Engineer: The target is the ribosomal-processing cysteine protease Prp from Aminiphilus: MTTVRVFRREGAIAAVIAEGHTGYAPSGQDIVCAGVSVLMQCLQVGLEDVIGLRNADVVCDEKNGMMSIRWHDGDHPCVAVLAESIVRSMYGIAAGYPEMVRIIEEDHHADFQPSAFRA

The starting nanobody, numbered sequentially along its chain, is: QVQLQESGGGLVQAGGSLRLSCTVSGRTLSIAAMGWFRQAAGKGREFVAAMRIFDDGTYHTDSVKGRFTISKDSAKNTMYLQMNSLKPEDTAVYYCAHITLSLSFKNEANWDNWGQGTQVTVSS

Analyst: Every structure and binding effect here is computed, not measured.

Engineer: The binder's S104, in CDR3, makes a backbone hydrogen bond with target D75. Does S104M sacrifice predicted binding strength?

Analyst: Yes, a great deal, and no reliable binding mode emerges. A long, greasy side chain probably suits this acidic spot poorly.

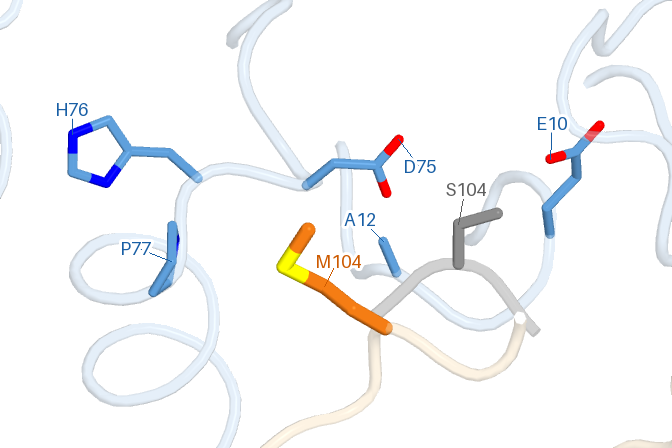
S104M is shown with the old side chain gray, the new one orange, and target residues including D75 and P77 blue. Each close-up shows one of several predicted models, with close polar atoms joined by dashes; a bond that most other predictions lack is treated as absent in the text.

Engineer: In CDR2, R52 lies against target R8, despite their like charges, and forms salt bridges with target E105 and D107. Is R52H harmful or helpful?

Analyst: Very harmful, apparently: the modelled complex becomes uncertain. Histidine, shorter and mostly neutral, presumably cannot replace those bridges.

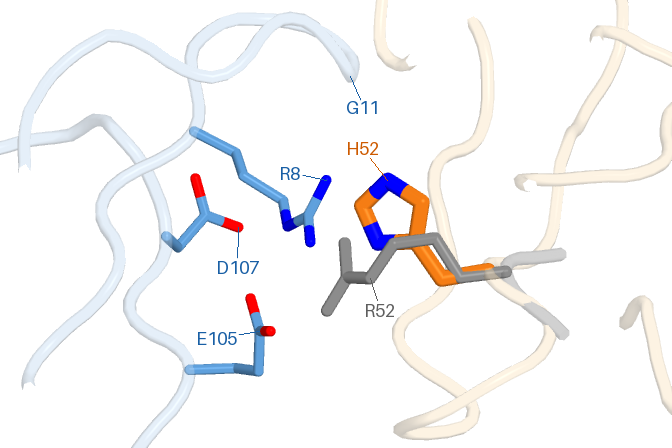
R52H is shown with target R8, E105 and D107.

Engineer: Y59 touches target E10, G11 and D107, K106 pairs with E10, S104 bonds to D75, and G57 has no steady partner. Does G57S/Y59E/S104L/K106N retain less predicted affinity than the baseline?

Analyst: Yes, far less, with no dependable placement. Adding an acid and removing a base near target carboxylates may hurt, though no swap is isolated.

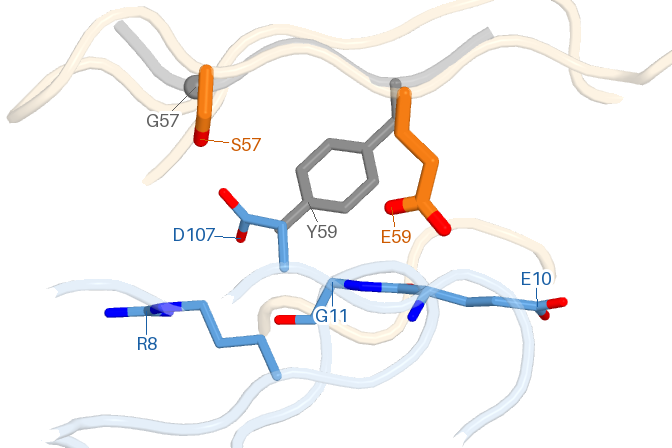
Y59E and G57S are overlaid on the baseline pose near target E10, G11 and D107.

Engineer: S102 hydrogen-bonds to target R8, E84 and the I13 backbone. Does R52Q/G57Y/Y59H/S102V, which also replaces both partners of target D107, sacrifice modelled strength?

Analyst: Yes, severely, and the docking is unresolved. Several polar contacts are probably lost together, so blame cannot be assigned.

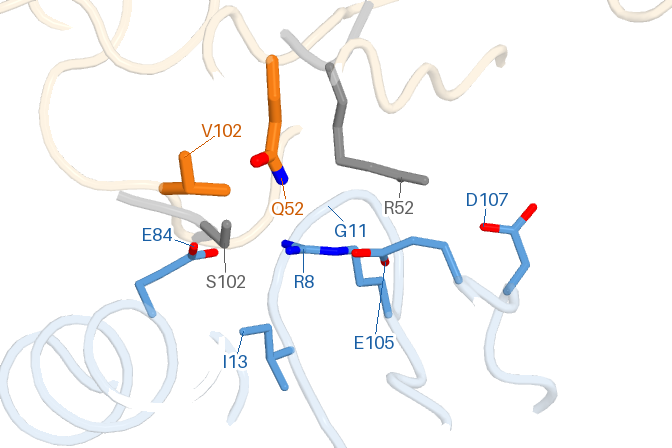
S102V and R52Q are shown with target R8, I13, E84 and D107.

Engineer: F54, in CDR2, rests on target R88. Is F54V harmful or helpful?

Analyst: Helpful, the prediction says, and this mutant becomes the baseline. V54 packs against target Y91. Binder R52 gains packing with target E105 as D55 loses it, T100 gains a backbone hydrogen bond to target R88, and S104 adds a bond to D75. The smaller side chain may let the loops settle better.

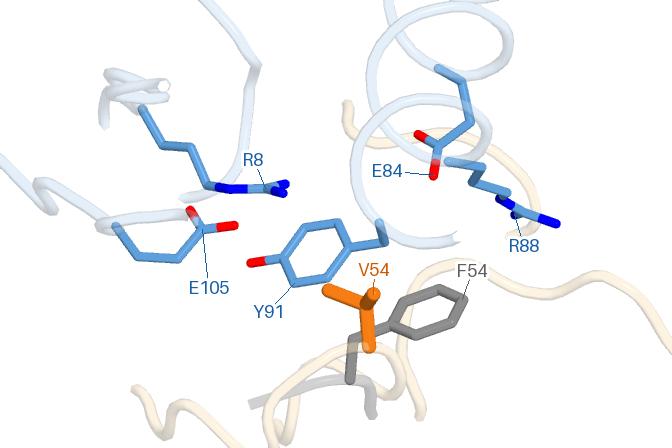
F54V is shown with target R88, Y91 and E105.

Engineer: A32, in CDR1, only grazes target E84 and R88. Does A32W retain less predicted affinity than the baseline?

Analyst: Yes, much less, and no convincing complex forms. There is probably no room for an indole ring.

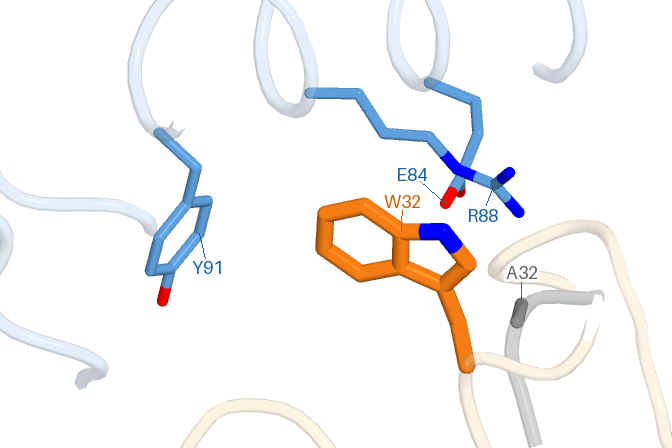
A32W is shown with target E84, R88 and Y91.

Engineer: S30 and A32 brush target R88, R52 bridges to both its acidic partners, and D55 sits near target E105, a like charge. Does S30A/A32V/R52K/D55R sacrifice computed strength?

Analyst: Yes, heavily, leaving the binder's position unclear. Any relief of repulsion from D55R may be outweighed by losing arginine's reach at 52 or by crowding at 32.

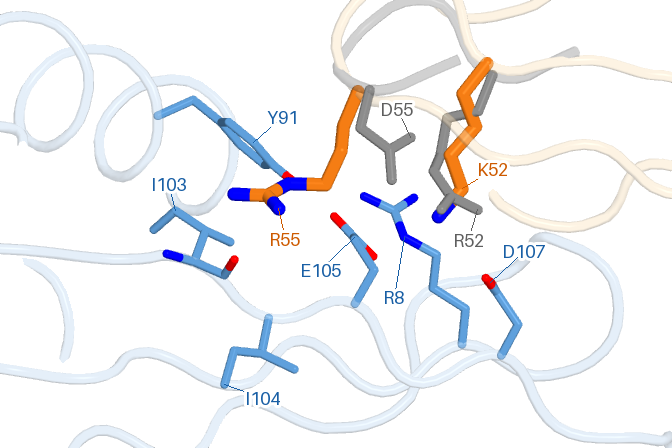
R52K and D55R are overlaid on the baseline pose near target R8, E105 and D107.

Engineer: V54 leans on target Y91. Is V54D harmful or helpful?

Analyst: Very harmful, apparently, with no trustworthy pose predicted. A carboxylate is likely a poor match for an aromatic ring, especially with target E105 nearby.

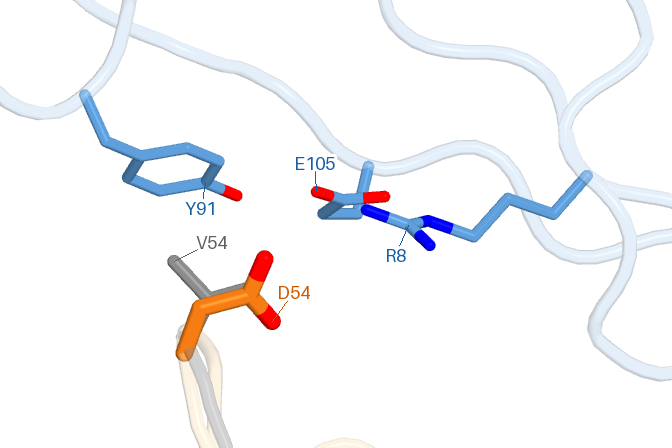
V54D is overlaid on the baseline pose near target Y91 and E105.

Engineer: Y59 lies against target G11 and D107 and hydrogen-bonds to the latter. Does Y59Q retain less predicted affinity than the baseline?

Analyst: No, about the same. Glutamine touches target E10 and bonds to the G11 backbone, plausibly an even trade. The baseline keeps tyrosine.

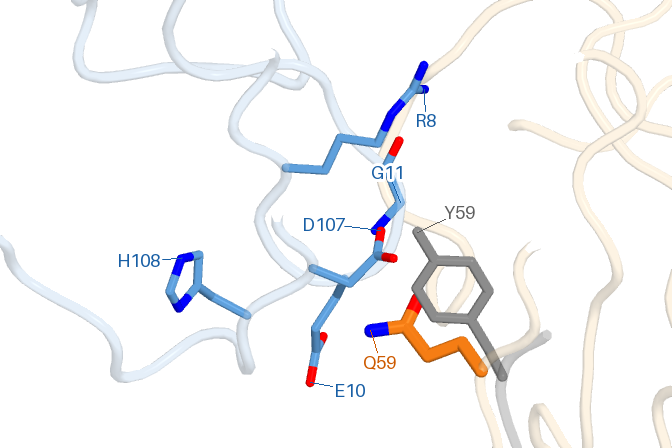
Y59Q is shown with target E10, G11 and D107.

Engineer: R52 still contacts target R8 and bridges to E105 and D107. Does R52V sacrifice modelled strength?

Analyst: Yes, a lot. Valine still touches R8, and binder D55 regains packing with E105, but both salt bridges vanish. That suggests charge pairing matters more here than packing.

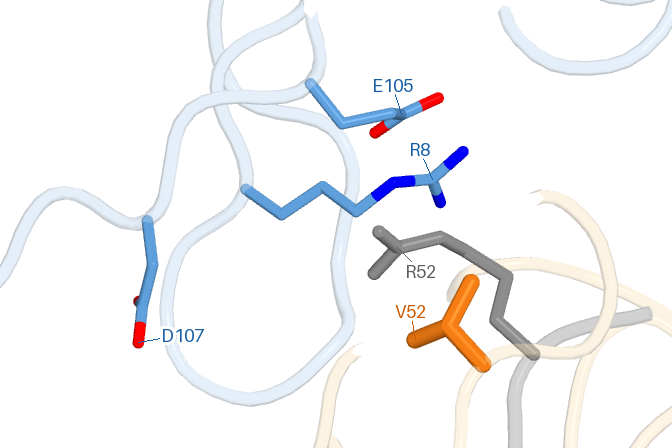
R52V is shown with target R8, E105 and D107.

Engineer: L103 sits against target D75 and A80, and S104 bonds to D75. Is R52Q/V54T/L103R/S104W, which also alters the bridging arginine and the partner of target Y91, harmful or helpful?

Analyst: Strongly harmful in the prediction, with no settled arrangement. Losing R52 might suffice, judging by its single swaps, so the other changes are hard to read.

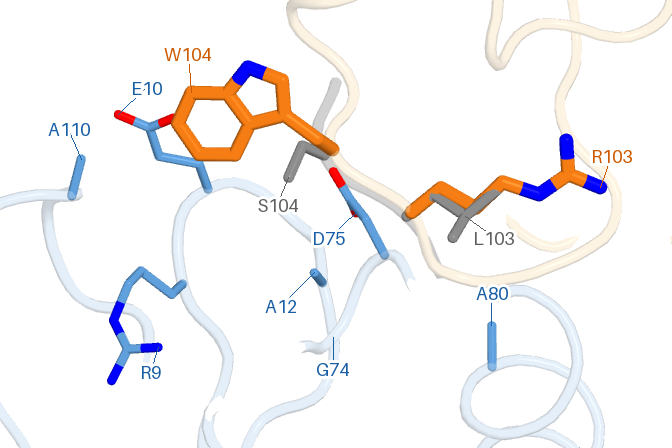
L103R and S104W are overlaid on the baseline pose near target D75 and A80.

Engineer: V54 meets target Y91, F105 touches target G11 and bonds backbone to backbone with E10, K106 pairs with E10, and W111 has no lasting contact. Does V54F/F105V/K106R/W111Y retain less predicted affinity?

Analyst: Yes, far less, and its placement is doubtful. It undoes a helpful swap, but the starting design docks with F54, so the others probably contribute.

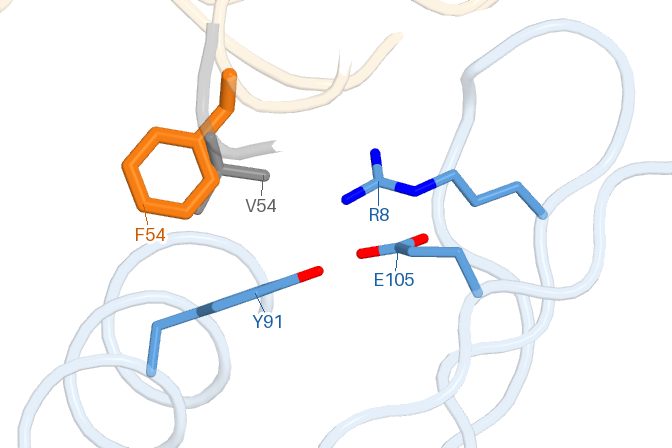
V54F is shown with target R8, Y91 and E105.

Engineer: Does L103G, removing the side chain that covers target D75 and A80, sacrifice computed strength?

Analyst: Yes, greatly, and no clear binding mode remains. Glycine presumably gives up that packing and loosens CDR3.

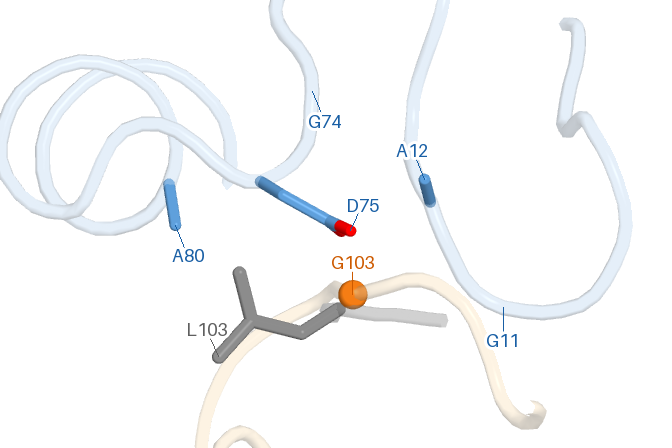
L103G is shown with target A12, D75 and A80.

Engineer: L103M/S104N changes that same leucine and the serine bonded to target D75. Is it harmful or helpful?

Analyst: Helpful, by the prediction, and both swaps join the baseline. M103 keeps the packing against D75 and A80. N104 keeps only the backbone bond to D75, while binder N110 regains a hydrogen bond there. Flexible methionine beside a compact polar residue may fit better, though neither earns the credit alone.

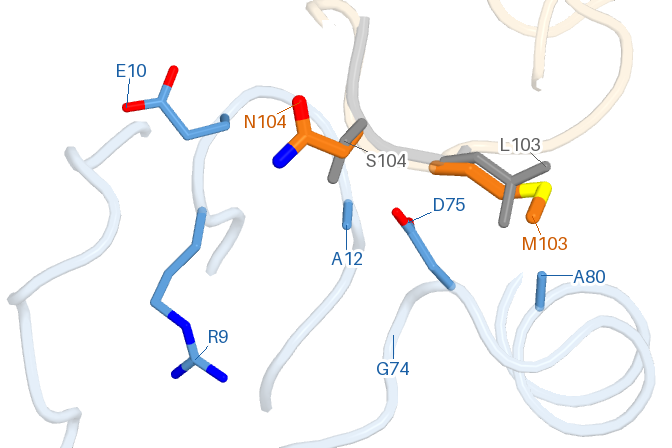
L103M and S104N are shown with target G74, D75 and A80.

Engineer: Binder D56, G57 and I99 lack steady target contacts, while F105 meets target E10 and G11. Does D56G/G57A/I99M/F105V retain less predicted affinity than the baseline?

Analyst: No, it holds more, and all four carry forward. V105 keeps the backbone bond to E10 but leaves G11. Binder D55 and Y59 gain packing with target E105 and E10, respectively. However, R52 loses its packing and bridge with E105, and S102 its backbone bond with target I13. These contacts do not readily explain the gain.

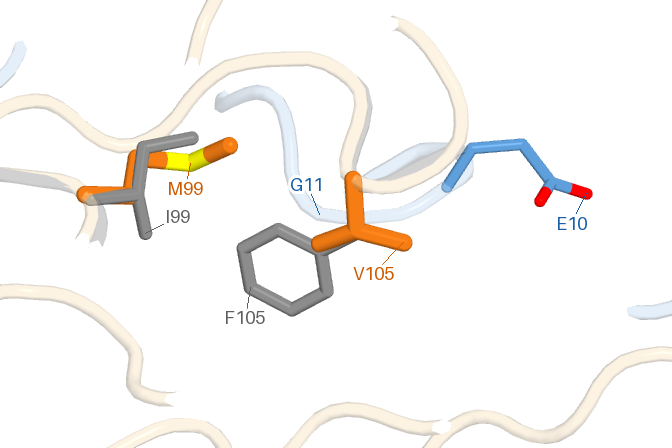
F105V and I99M are shown with target E10 and G11.

Engineer: I31, in CDR1, skims target R88, and N110 hydrogen-bonds to target D75. Does I31L/N110E sacrifice modelled strength?

Analyst: Yes, sharply, with no credible pose, so the baseline stands. Glutamate may repel D75, although I31L could contribute.

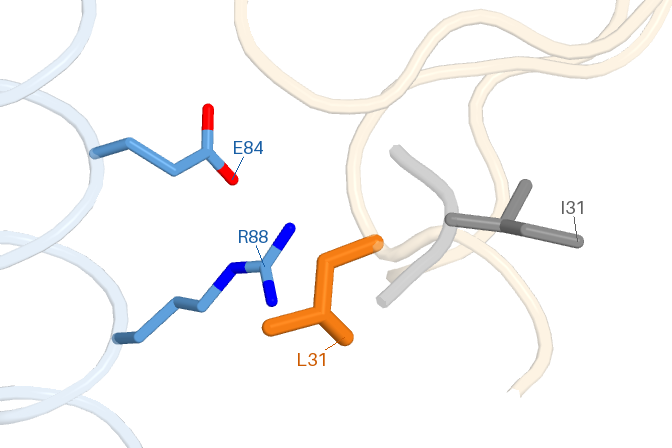
I31L is overlaid on the baseline pose near target E84 and R88.

Engineer: Which design comes out best?

Analyst: The one carrying F54V/D56G/G57A/I99M/L103M/S104N/F105V, predicted to bind far better than the start, with a confidently modelled interface: QVQLQESGGGLVQAGGSLRLSCTVSGRTLSIAAMGWFRQAAGKGREFVAAMRIVDGATYHTDSVKGRFTISKDSAKNTMYLQMNSLKPEDTAVYYCAHMTLSMNVKNEANWDNWGQGTQVTVSS

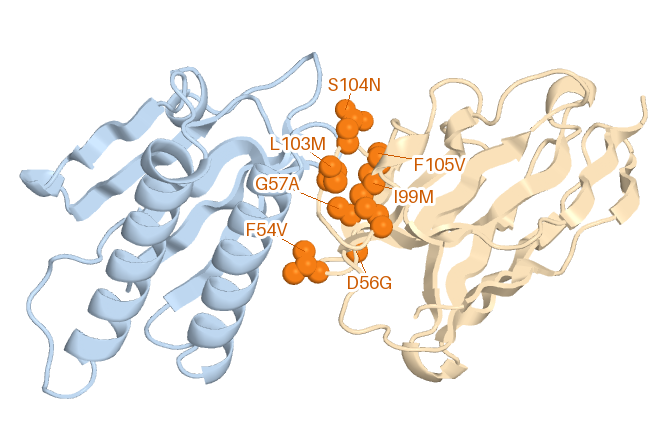
The final complex shows the target in pale blue, the binder in pale orange, and side chains changed from the start as orange spheres.

Engineer: What does this target want from a binder?

Analyst: In CDR2, the predictions favor arginine at 52, paired with target D107, and a small hydrophobic residue at 54 against target Y91. Position 59 accepts tyrosine or glutamine, both able to hydrogen-bond.

In CDR3, they favor hydrophobic side chains at 101 and 103 around target A80, and compact, neutral polar ones at 104 and 110 beside target D75. Serine at 102 bonds to target R8 and E84, while lysine at 106 and the backbone at 105 hold target E10. The roles of 101, 102, 106 and 110 rest on modelled contacts rather than single swaps.

The predictions argue against replacing R52, putting bulk at 32, a long nonpolar side chain at 104 or glycine at 103, and placing an acid at 54 or, less certainly, at 110.